What an antibody needs to hold the helical face of a Bacillales helix-turn-helix regulator

The surface in question is mostly helical, with connecting loops along one side. It is rich in arginine and lysine, and between those charges lie small patches of alanine, proline and isoleucine. The target is a helix-turn-helix transcriptional regulator from Bacillales, a family that typically binds DNA. The binder is an antibody Fv: its heavy chain covers the helices and the loop between them, and its light chain covers a neighboring loop and the start of the next helix. Every structure and every effect on binding described here is computed from models, and none has been tested at the bench. Residues are numbered sequentially along each chain, not by an antibody scheme.

Target sequence: MKIRLKDQGYFEELLIRKGHSKRSFAEAANIGQVTALQIANGDRNPSPRIAKRITEALEVEFDEIFVIEKPACSKA

Starting antibody, the first baseline: VH: EVQLVESGGGLVQPGGSLRLSCAASGFTISNYIMDWVRQAPGKGLEWVADVFLKINLAIYNQRFKGRFTLSVDRSKNTLYLQMNSLRAEDTAVYYCARLDPDMQLLAYWGQGTLVTVSS VL: DIQMTQSPSSLSASVGDRVTITCKASQDISDYLAWYQQKPGKAPKLLIYSASSLHTGVPSRFSGSGSGTDFTLTISSLQPEDFATYYCQQLYDLPLTFGQGTKVEIK

Folding the sequences together gives this model.
């Protein structure tokens, strides 16, 4: 199972409403700038540990910004 | 340069308590995730807990059932691990470590402090 | 909890040998895997992060590979200073867990 952003546009709007740049959000969650950009752009699935830091730093519930996807079946 | 120095280890009887210290230099401790990791003599590494003061998040390995508590003295730039109700199996070298945000792993370690729990 | 199983538990090798150590996770951890080197009486030292990226100052004879559940640390030509115990660690989910270690000894 993988964690991904529900919606990039919503996430970018949320950052603005919480007073964050992508840089300040990364610092608040204690994640590197590259990793933070990859997650925000949908290019990286955060681990549960990183996702928890993001939700705590932004003071939102998991389901507001993230969804859990099951792996694609039978297509290996 | 980043330096971490643990202290406060020693010999304690079962059921006793100790407070370990991790004095940090070269960075402000409240801006980083800080971890405690232990290693029993001749054994592997075991994660104990971490804390990120910036968002007031402390997470403990449930294995210790609330016997261990993290705290920080910002004025001394020092992380503490309060250990209560100690058992023989808590005998270990205790390391303080700082998580690197870019690598998301423990890049900086102290030298460790030995805790011996014995009658 | 995510269990990390290393193989072998120990090995004997000579200077110049190619050494391979494997680490298997009990579930998919993507690339959230680190390798550490530890010498007696010393703290662990970071070698590899994100499964395959070399930490600053680590010699290029060390390399890491893998993703998901199966990971490998390779030392292409063993040097005298490489005789140590090596640990993998997952950083995917809490509690953070380590492999049991692989001791590399001089033959």
């Amino acid at each position: 199972m993988k964690i991904r952003l529900k919606d990039q546009g919503y996430f970018e709007e949320l950052l603005i409403r919480k007073g964050h740049s992508k840089r300040s959000f990364a610092e608040a969650a204690n994640i590197g700038q590259v990793t933070a950009l990859q997650i925000a752009n949908g290019d990286r699935n955060p681990s549960p540990r990183i996702a928890k830091r993001i939700t705590e730093a932004l003071e939102v519930e998991f389901d507001e910004i993230f969804v859990i996807e099951k792996p694609a079946c039978s297509k290996a | 340069e980043v330096q971490l120095v643990e202290s406060g280890g020693g010999l304690v009887q079962p059921g006793g308590s100790l407070r370990l210290s991790c004095a940090a230099s070269g960075f402000t401790i409240s801006n980083y995730i800080m971890d405690w990791v232990r290693q029993a003599p001749g054994k592997g590494l075991e994660w104990v807990a971490d804390v990120f003061l910036k968002i007031n998040l402390a997470i403990y390995n449930q294995r210790f059932k609330g016997r261990f508590t993290l705290s920080v003295d910002r004025s001394k730039n020092t992380l503490y691990l309060q250990m209560n109700s100690l058992r023989a199996e808590d005998t270990a070298v205790y390391y303080c470590a700082r998580l690197d945000p870019d690598m998301q792993l423990l890049a900086y370690w102290g030298q460790g402090t030995l805790v011996t729990v014995s009658s | 909890d995510i269990q990390m199983t290393q193989s072998p538990s120990s090995l004997s090798a000579s200077v110049g040998d190619r050494v391979t150590i494997t680490c298997k996770a009990s579930q998919d951890i993507s690339d959230y895997l680190a390798w550490y080197q530890q010498k007696p009486g010393k703290a662990p030292k970071l070698l590899i992060y994100s499964a395959s990226s070399l930490h600053t100052g680590v010699p290029s004879r060390f390399s890491g590979s893998g993703s998901g559940t199966d990971f490998t640390l390779t030392i292409s030509s063993l040097q005298p200073e490489d005789f140590a115990t090596y640990y993998c660690q997952q950083l995917y989910d809490l509690p953070l867990t380590f492999g049991q270690g692989t001791k590399v000894e001089i033959k």

The first trial combines heavy Lys54→Arg/Gln104→Phe. Lys54 sits loosely near target Glu27. Gln104 hydrogen-bonds to the backbone of Asn30 and to Arg53, and packs against Ile31 and Ile50. Carrying both mutations, the binder forms an interaction predicted to be weaker than the baseline's, so the baseline stays. The model finds no reliable placement for the variant. Phenylalanine cannot replace glutamine's side-chain hydrogen bonds, which may contribute, but the pair is not separated.

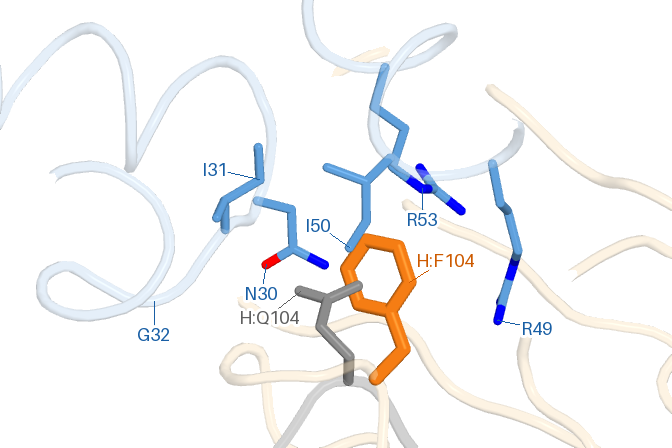
Heavy Gln104→Phe, with the old side chain in gray, the new one in orange and target residues, including Asn30, Ile50 and Arg53, in blue. Here and below, any dashes link polar atoms that lie close in one sampled model; the description keeps to bonds found in a majority of the models.

The next trial is heavy Leu99→Ile. Leu99 makes only slight contact with target Asn30, Arg49 and Arg53. Under this variant, interaction with the target is predicted to be disfavoured, and the baseline is kept. Again no dependable pose emerges. Isoleucine is as greasy as leucine and about the same size, differing in where it branches, so the contacts offer no clear explanation.

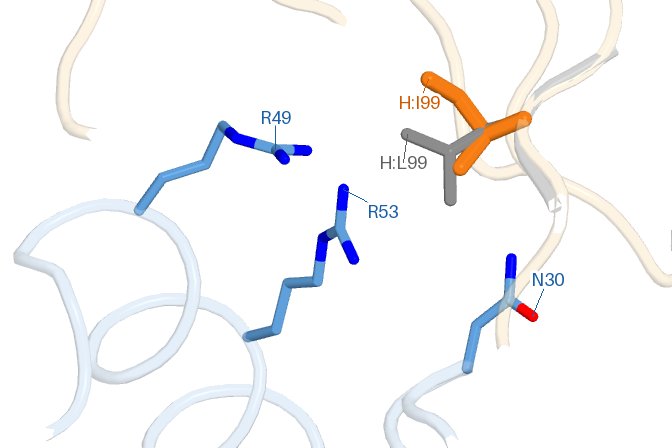
Heavy Leu99→Ile near target Asn30, Arg49 and Arg53.

Now heavy Ile33→Trp is paired with light Tyr92→Phe. Ile33 packs on target Asn30 and Arg53. Tyr92 packs on Ser47 and Pro48, while its backbone hydrogen-bonds to Ser47 and to the backbone of Arg49. In this model, the pair appears to leave the binder worse at binding the target, so the baseline does not move. The variant has no trustworthy pose. Tryptophan is much bulkier than isoleucine and may not fit, though the light-chain change could equally be at fault.

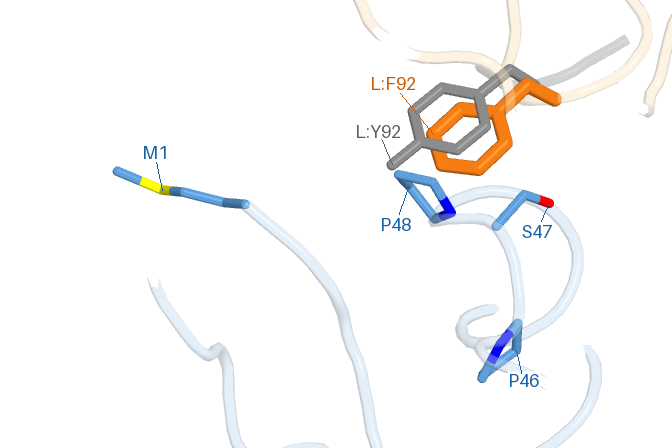
Light Tyr92→Phe, with the variant laid onto the earlier design's pose, near target Met1, Pro46, Ser47 and Pro48.

Heavy Phe52→Tyr/light Ser30→Asp follows. Phe52 packs on target Ala28, Ala29 and Asn30, whereas Ser30 has no steady contact. Predicted outcome of the pair: it stabilizes the complex with the target, and becomes the new baseline. Tyr52 now hydrogen-bonds to the backbone of Glu27 and packs on Asn30. Asp30 comes loosely near Lys2, and heavy Gln104 no longer packs on Ile31. The hydroxyl that tyrosine adds plausibly helps, but the two mutations share the credit.

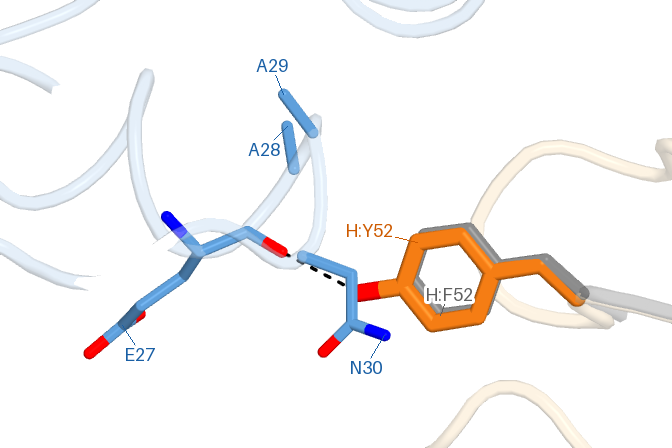
Heavy Phe52→Tyr near target Glu27, Ala28, Ala29 and Asn30.

Heavy Ile33→Val is tried alone. Ile33 packs on target Asn30 and Arg53. The variant probably binds about as strongly as the baseline, by prediction, and is not carried forward. Val33 keeps both contacts. Nearby, Tyr52 gains a hydrogen bond to the backbone of Ala28 and packing on Ala29, while packing on Lys52 passes from heavy Ile59 to Leu57. Valine is only slightly smaller and just as nonpolar, which fits the small effect.

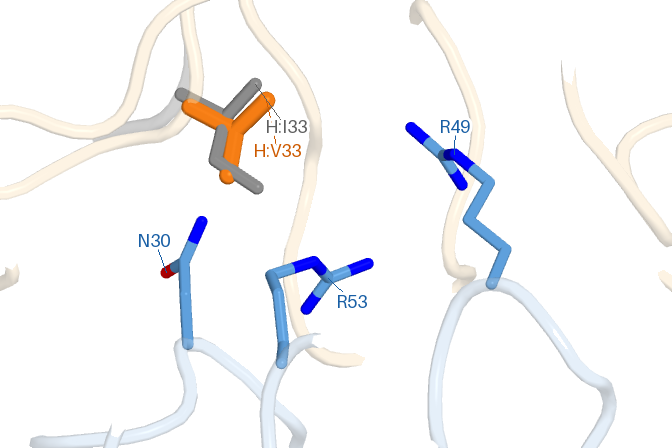
Heavy Ile33→Val near target Asn30, Arg49 and Arg53.

The same heavy Ile33→Val returns, this time with light Leu94→Val. Ile33 still packs on target Asn30 and Arg53, and Leu94 packs on Arg49. Carrying both, the binder forms an interaction predicted to be stronger than the baseline's, and the pair is adopted. Val33 keeps its contacts, but Val94 only grazes Arg49. Tyr52 gains the Ala28 backbone hydrogen bond and packing on Ala29 and Arg53; Leu57 loses Glu56 and Ile59 loses Lys52. As Ile33→Val alone changes little, the gain seems to need Leu94→Val, though the contacts do not show why.

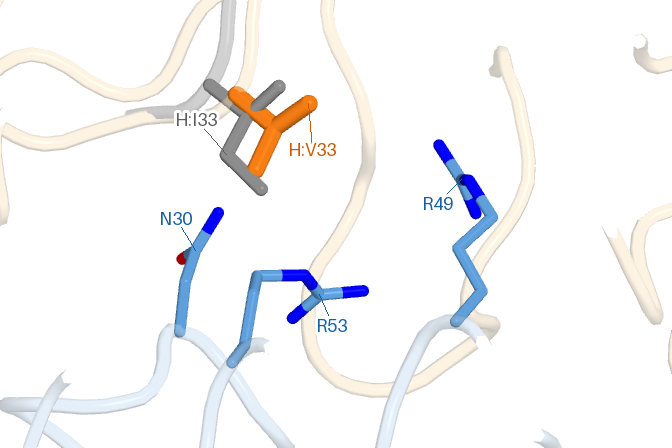
Heavy Ile33→Val, as modeled in the pair with light Leu94→Val, near target Asn30, Arg49 and Arg53.

Light Pro95→Ser comes next, at a position with no steady target contact. Under this variant, interaction with the target is predicted to be favoured, and serine joins the baseline. Ser95 touches nothing steadily either, so any benefit is indirect. Elsewhere, light Asp30 forms a salt bridge with Lys2, the backbone of heavy Asn31 hydrogen-bonds to Asn30, and Leu57 packs on Glu56. In exchange, light Asp31 loses its salt bridge with Arg44, and light Tyr32 loses hydrogen bonds to the backbone of Asn45 and Ser47.

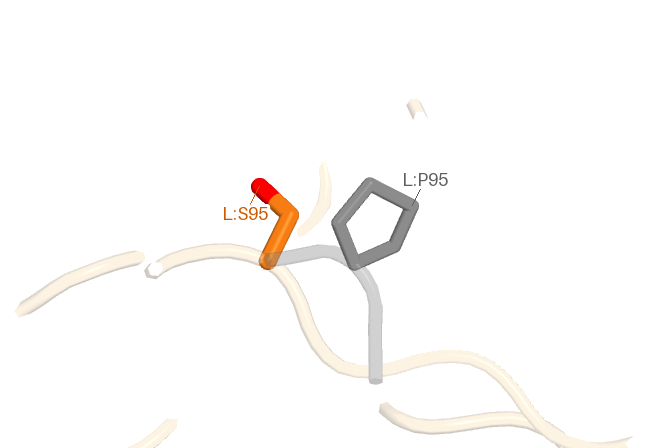
Light Pro95→Ser, with no target residue close enough to be drawn.

Heavy Ile55→Gly tests a residue that packs on target Arg53, Glu56 and Ala57. In this model, the mutation appears to leave the binder worse at binding the target, and the baseline holds. Gly55 merely skims Ala28 and Glu56. Val33 stops packing on Arg53, and the backbones of Asn31 and Val33 lose hydrogen bonds to Asn30, though light Val94 gains a backbone hydrogen bond to Arg49. The likely reason is simple: glycine has no side chain to pack with.

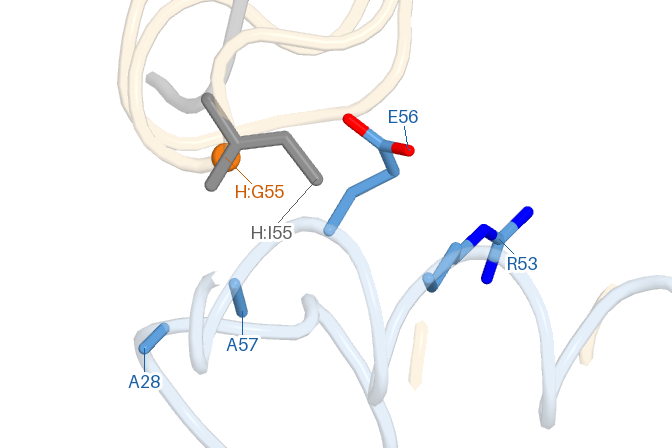
Heavy Ile55→Gly near target Ala28, Arg53, Glu56 and Ala57.

Heavy Leu105→Ala/light Leu91→Gln is the next pair. Leu105 has no steady target contact, and Leu91 lightly touches Ser47 and Arg49. Predicted outcome: the pair stabilizes the complex with the target, and both mutations enter the baseline. Gln91 hydrogen-bonds to Arg49, and light Tyr32 regains one to the backbone of Ser47. Ala105 still touches nothing steadily. Hydrogen bonds from the backbones of Asn31 and Val33 to Asn30, and from Tyr52 to the backbone of Ala28, disappear. A polar side chain beside an arginine is a plausible help, but the pair is not split.

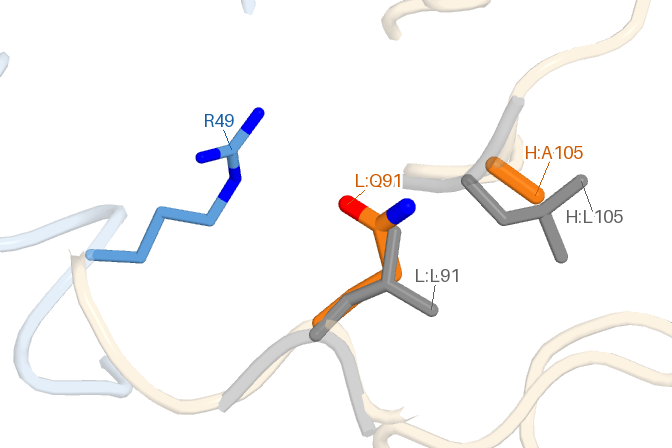
Light Leu91→Gln and heavy Leu105→Ala, with target Arg49 drawn.

Heavy Asp102→Ala alters a residue at the edge of target Gly32 and Gln33. The variant probably binds about as strongly as the baseline, by prediction, and is left out. Ala102 stays near Gly32 alone, and Tyr52 regains its hydrogen bond to the backbone of Ala28. The aspartate has little contact to lose, which fits the result.

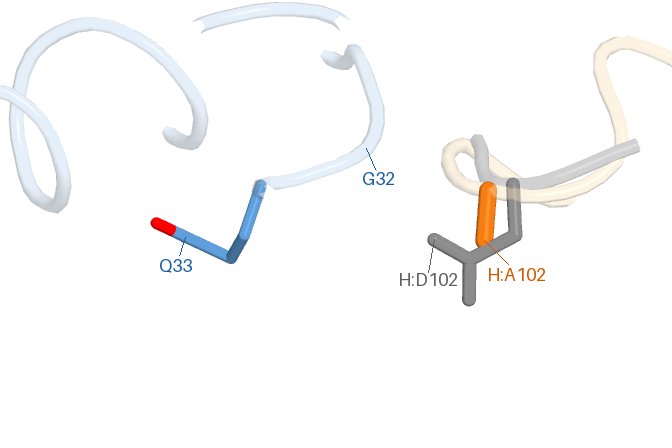
Heavy Asp102→Ala near target Gly32 and Gln33.

Light Tyr92→Ser/Asp93→Pro changes two neighbors. Tyr92 packs on target Ser47 and Pro48 and shares a backbone-to-backbone hydrogen bond with Arg49; Asp93 just brushes Arg49. Carrying both, the binder forms an interaction predicted to be far weaker than the baseline's, which therefore stands. The model cannot place the variant convincingly. Serine lacks tyrosine's broad ring for packing, a likely factor, though the proline may matter as much.

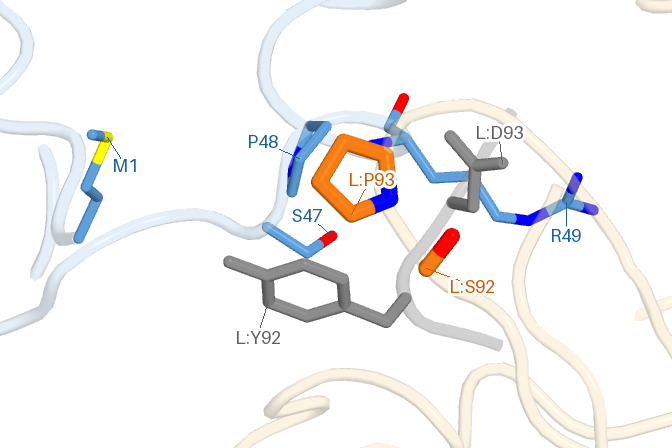
Light Tyr92→Ser and Asp93→Pro, with the variant laid onto the earlier design's pose, near target Met1, Ser47, Pro48 and Arg49.

Heavy Ile55→Tyr is joined by light Leu96→Trp. Ile55 packs on target Arg53 and Ala57, and Leu96 on Arg49. Under this pair, interaction with the target is predicted to be strongly disfavoured, and the baseline is unchanged. Tyr55 packs on Ala28 instead, while Trp96 stays on Arg49. Heavy Val33 and Leu57 both lose Arg53, and light Gln91 loses its hydrogen bond to Arg49. New contacts appear too: Ile59 packs on Lys52, and light Asp31 and Tyr32 engage Arg44. Both new side chains are much larger, so crowding is a reasonable guess, with neither singled out.

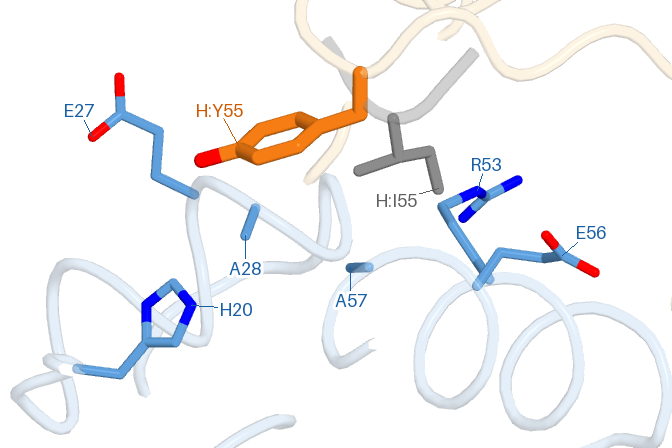
Heavy Ile55→Tyr near target His20, Glu27, Ala28, Arg53, Glu56 and Ala57.

Light Val94→Leu puts back the starting residue at a position where valine now packs on target Lys52. In this model, the change appears to leave the binder no better or worse at binding the target, so valine remains. Leu94 packs on both Arg49 and Lys52. Tyr52 also regains the Ala28 backbone hydrogen bond, and light Asp31 its salt bridge with Arg44. The extra contacts bring no clear predicted gain, and the model does not show why.

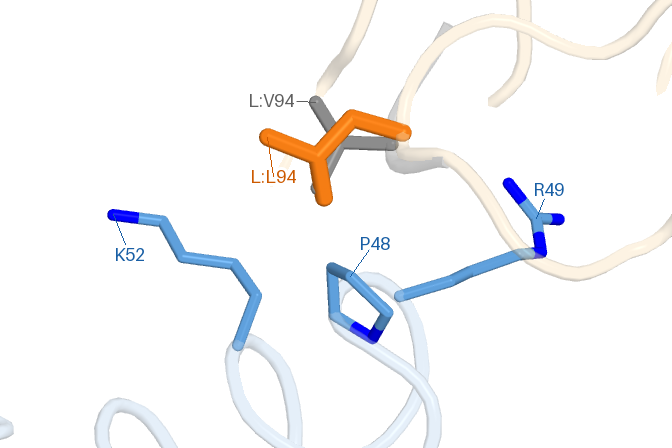
Light Val94→Leu near target Pro48, Arg49 and Lys52.

Heavy Pro101→Ser/light Val94→Tyr is another pair. Pro101 packs on target Asn30 and Ile31 and has a backbone-to-backbone hydrogen bond with Gly32; Val94 packs on Lys52. Predicted outcome: the pair leaves the complex with the target essentially unchanged, and is not adopted. Ser101 retains every one of those contacts. Tyr94 packs on Pro48 and Lys52, and its backbone hydrogen-bonds to Arg49. Tyr52 and light Asp31 gain contacts, while Leu57 loses Glu56 and Gln91 loses Arg49. These gains and losses may offset each other.

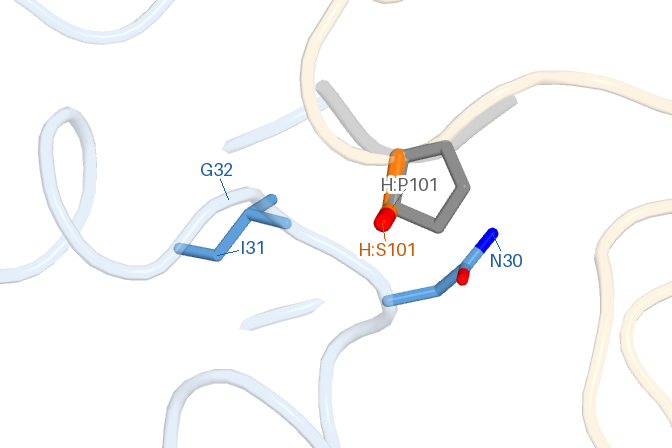
Heavy Pro101→Ser near target Asn30, Ile31 and Gly32.

Heavy Asp35→Asn/light Tyr92→Phe revisits the light-chain tyrosine. Asp35 lies at the margin of target Arg49, and Tyr92 packs on Ser47 and Pro48, with its backbone bonded to that of Arg49. The variant probably binds far less strongly, by prediction, and the baseline stays. The whole pose shifts: Phe92 packs on Ile50, Asn35 has no steady contact, and Gln91 loses its hydrogen bond to Arg49. Removing a negative charge near an arginine may hurt, but Tyr92→Phe could be responsible instead.

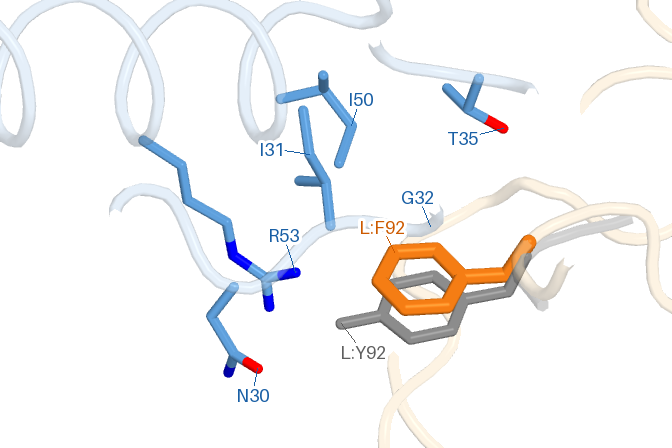
Light Tyr92→Phe, with the old binder laid onto the new pose, near target residues including Asn30, Ile31, Ile50 and Arg53.

Heavy Tyr32→Phe/light Leu96→Ile makes two conservative changes. Tyr32 slightly touches target Asn30, and Leu96 packs on Arg49. Carrying both, the binder forms an interaction predicted to match the baseline's, and the baseline is retained. Phe32 and Ile96 keep the same contacts, as might be expected of side chains so similar in size.

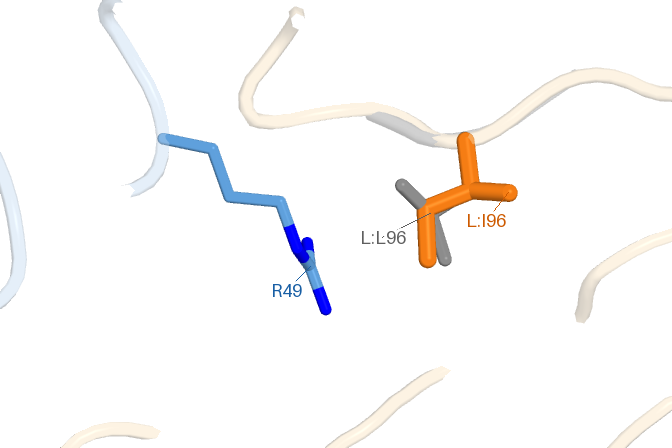
Light Leu96→Ile near target Arg49.

The best design overall is therefore the baseline set by heavy Leu105→Ala/light Leu91→Gln. Relative to the start it carries heavy Ile33→Val, Phe52→Tyr and Leu105→Ala, and light Ser30→Asp, Leu91→Gln, Leu94→Val and Pro95→Ser. Its predicted binding is far better than the starting antibody's.

Final antibody: VH: EVQLVESGGGLVQPGGSLRLSCAASGFTISNYVMDWVRQAPGKGLEWVADVYLKINLAIYNQRFKGRFTLSVDRSKNTLYLQMNSLRAEDTAVYYCARLDPDMQALAYWGQGTLVTVSS VL: DIQMTQSPSSLSASVGDRVTITCKASQDIDDYLAWYQQKPGKAPKLLIYSASSLHTGVPSRFSGSGSGTDFTLTISSLQPEDFATYYCQQQYDVSLTFGQGTKVEIK

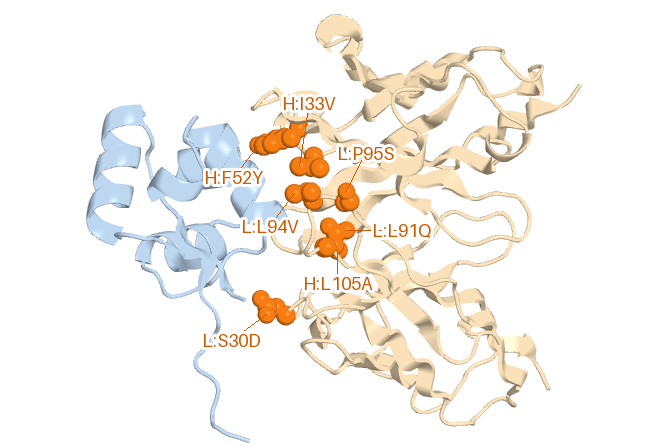
The whole final complex, with the target in pale blue, the binder in pale orange and the side chains that differ from the start as orange spheres.

What does this target want from a binder? On the heavy chain, the predictions favor a mid-sized nonpolar residue at 55, packing on target Arg53 and Ala57: glycine is worse alone, and tyrosine fails in a pair. Position 33 accepts isoleucine or valine, while tryptophan appears only in a failed pair. Tyrosine at 52 can both pack near Ala28 and hydrogen-bond to the backbone of Glu27, though its gain arrives together with light Asp30. Leucine at 99 is favored over isoleucine. Gln104 is worth keeping for its hydrogen bonds to Asn30 and Arg53, with the caution that its replacement was tested only in a pair.

On the light chain, Tyr92 looks like the residue to protect: every pair that replaces it is predicted to do worse, though it is never changed alone. Position 94 tolerates valine, leucine or tyrosine, and 96 accepts leucine or isoleucine, with tryptophan seen only in a failed pair. Serine at 95 helps without touching the target, so positions behind the interface deserve attention too.

Because the surface is basic, acidic side chains suit it: in the final model, light Asp30 pairs with Lys2 and heavy Asp50 with Arg49. Glutamine at light 91 can also reach Arg49, although that bond is lost in one variant with no clear predicted cost. What the predictions advise against is emptying the pocket around heavy 55, forcing bulk into snug positions, or disturbing light Tyr92.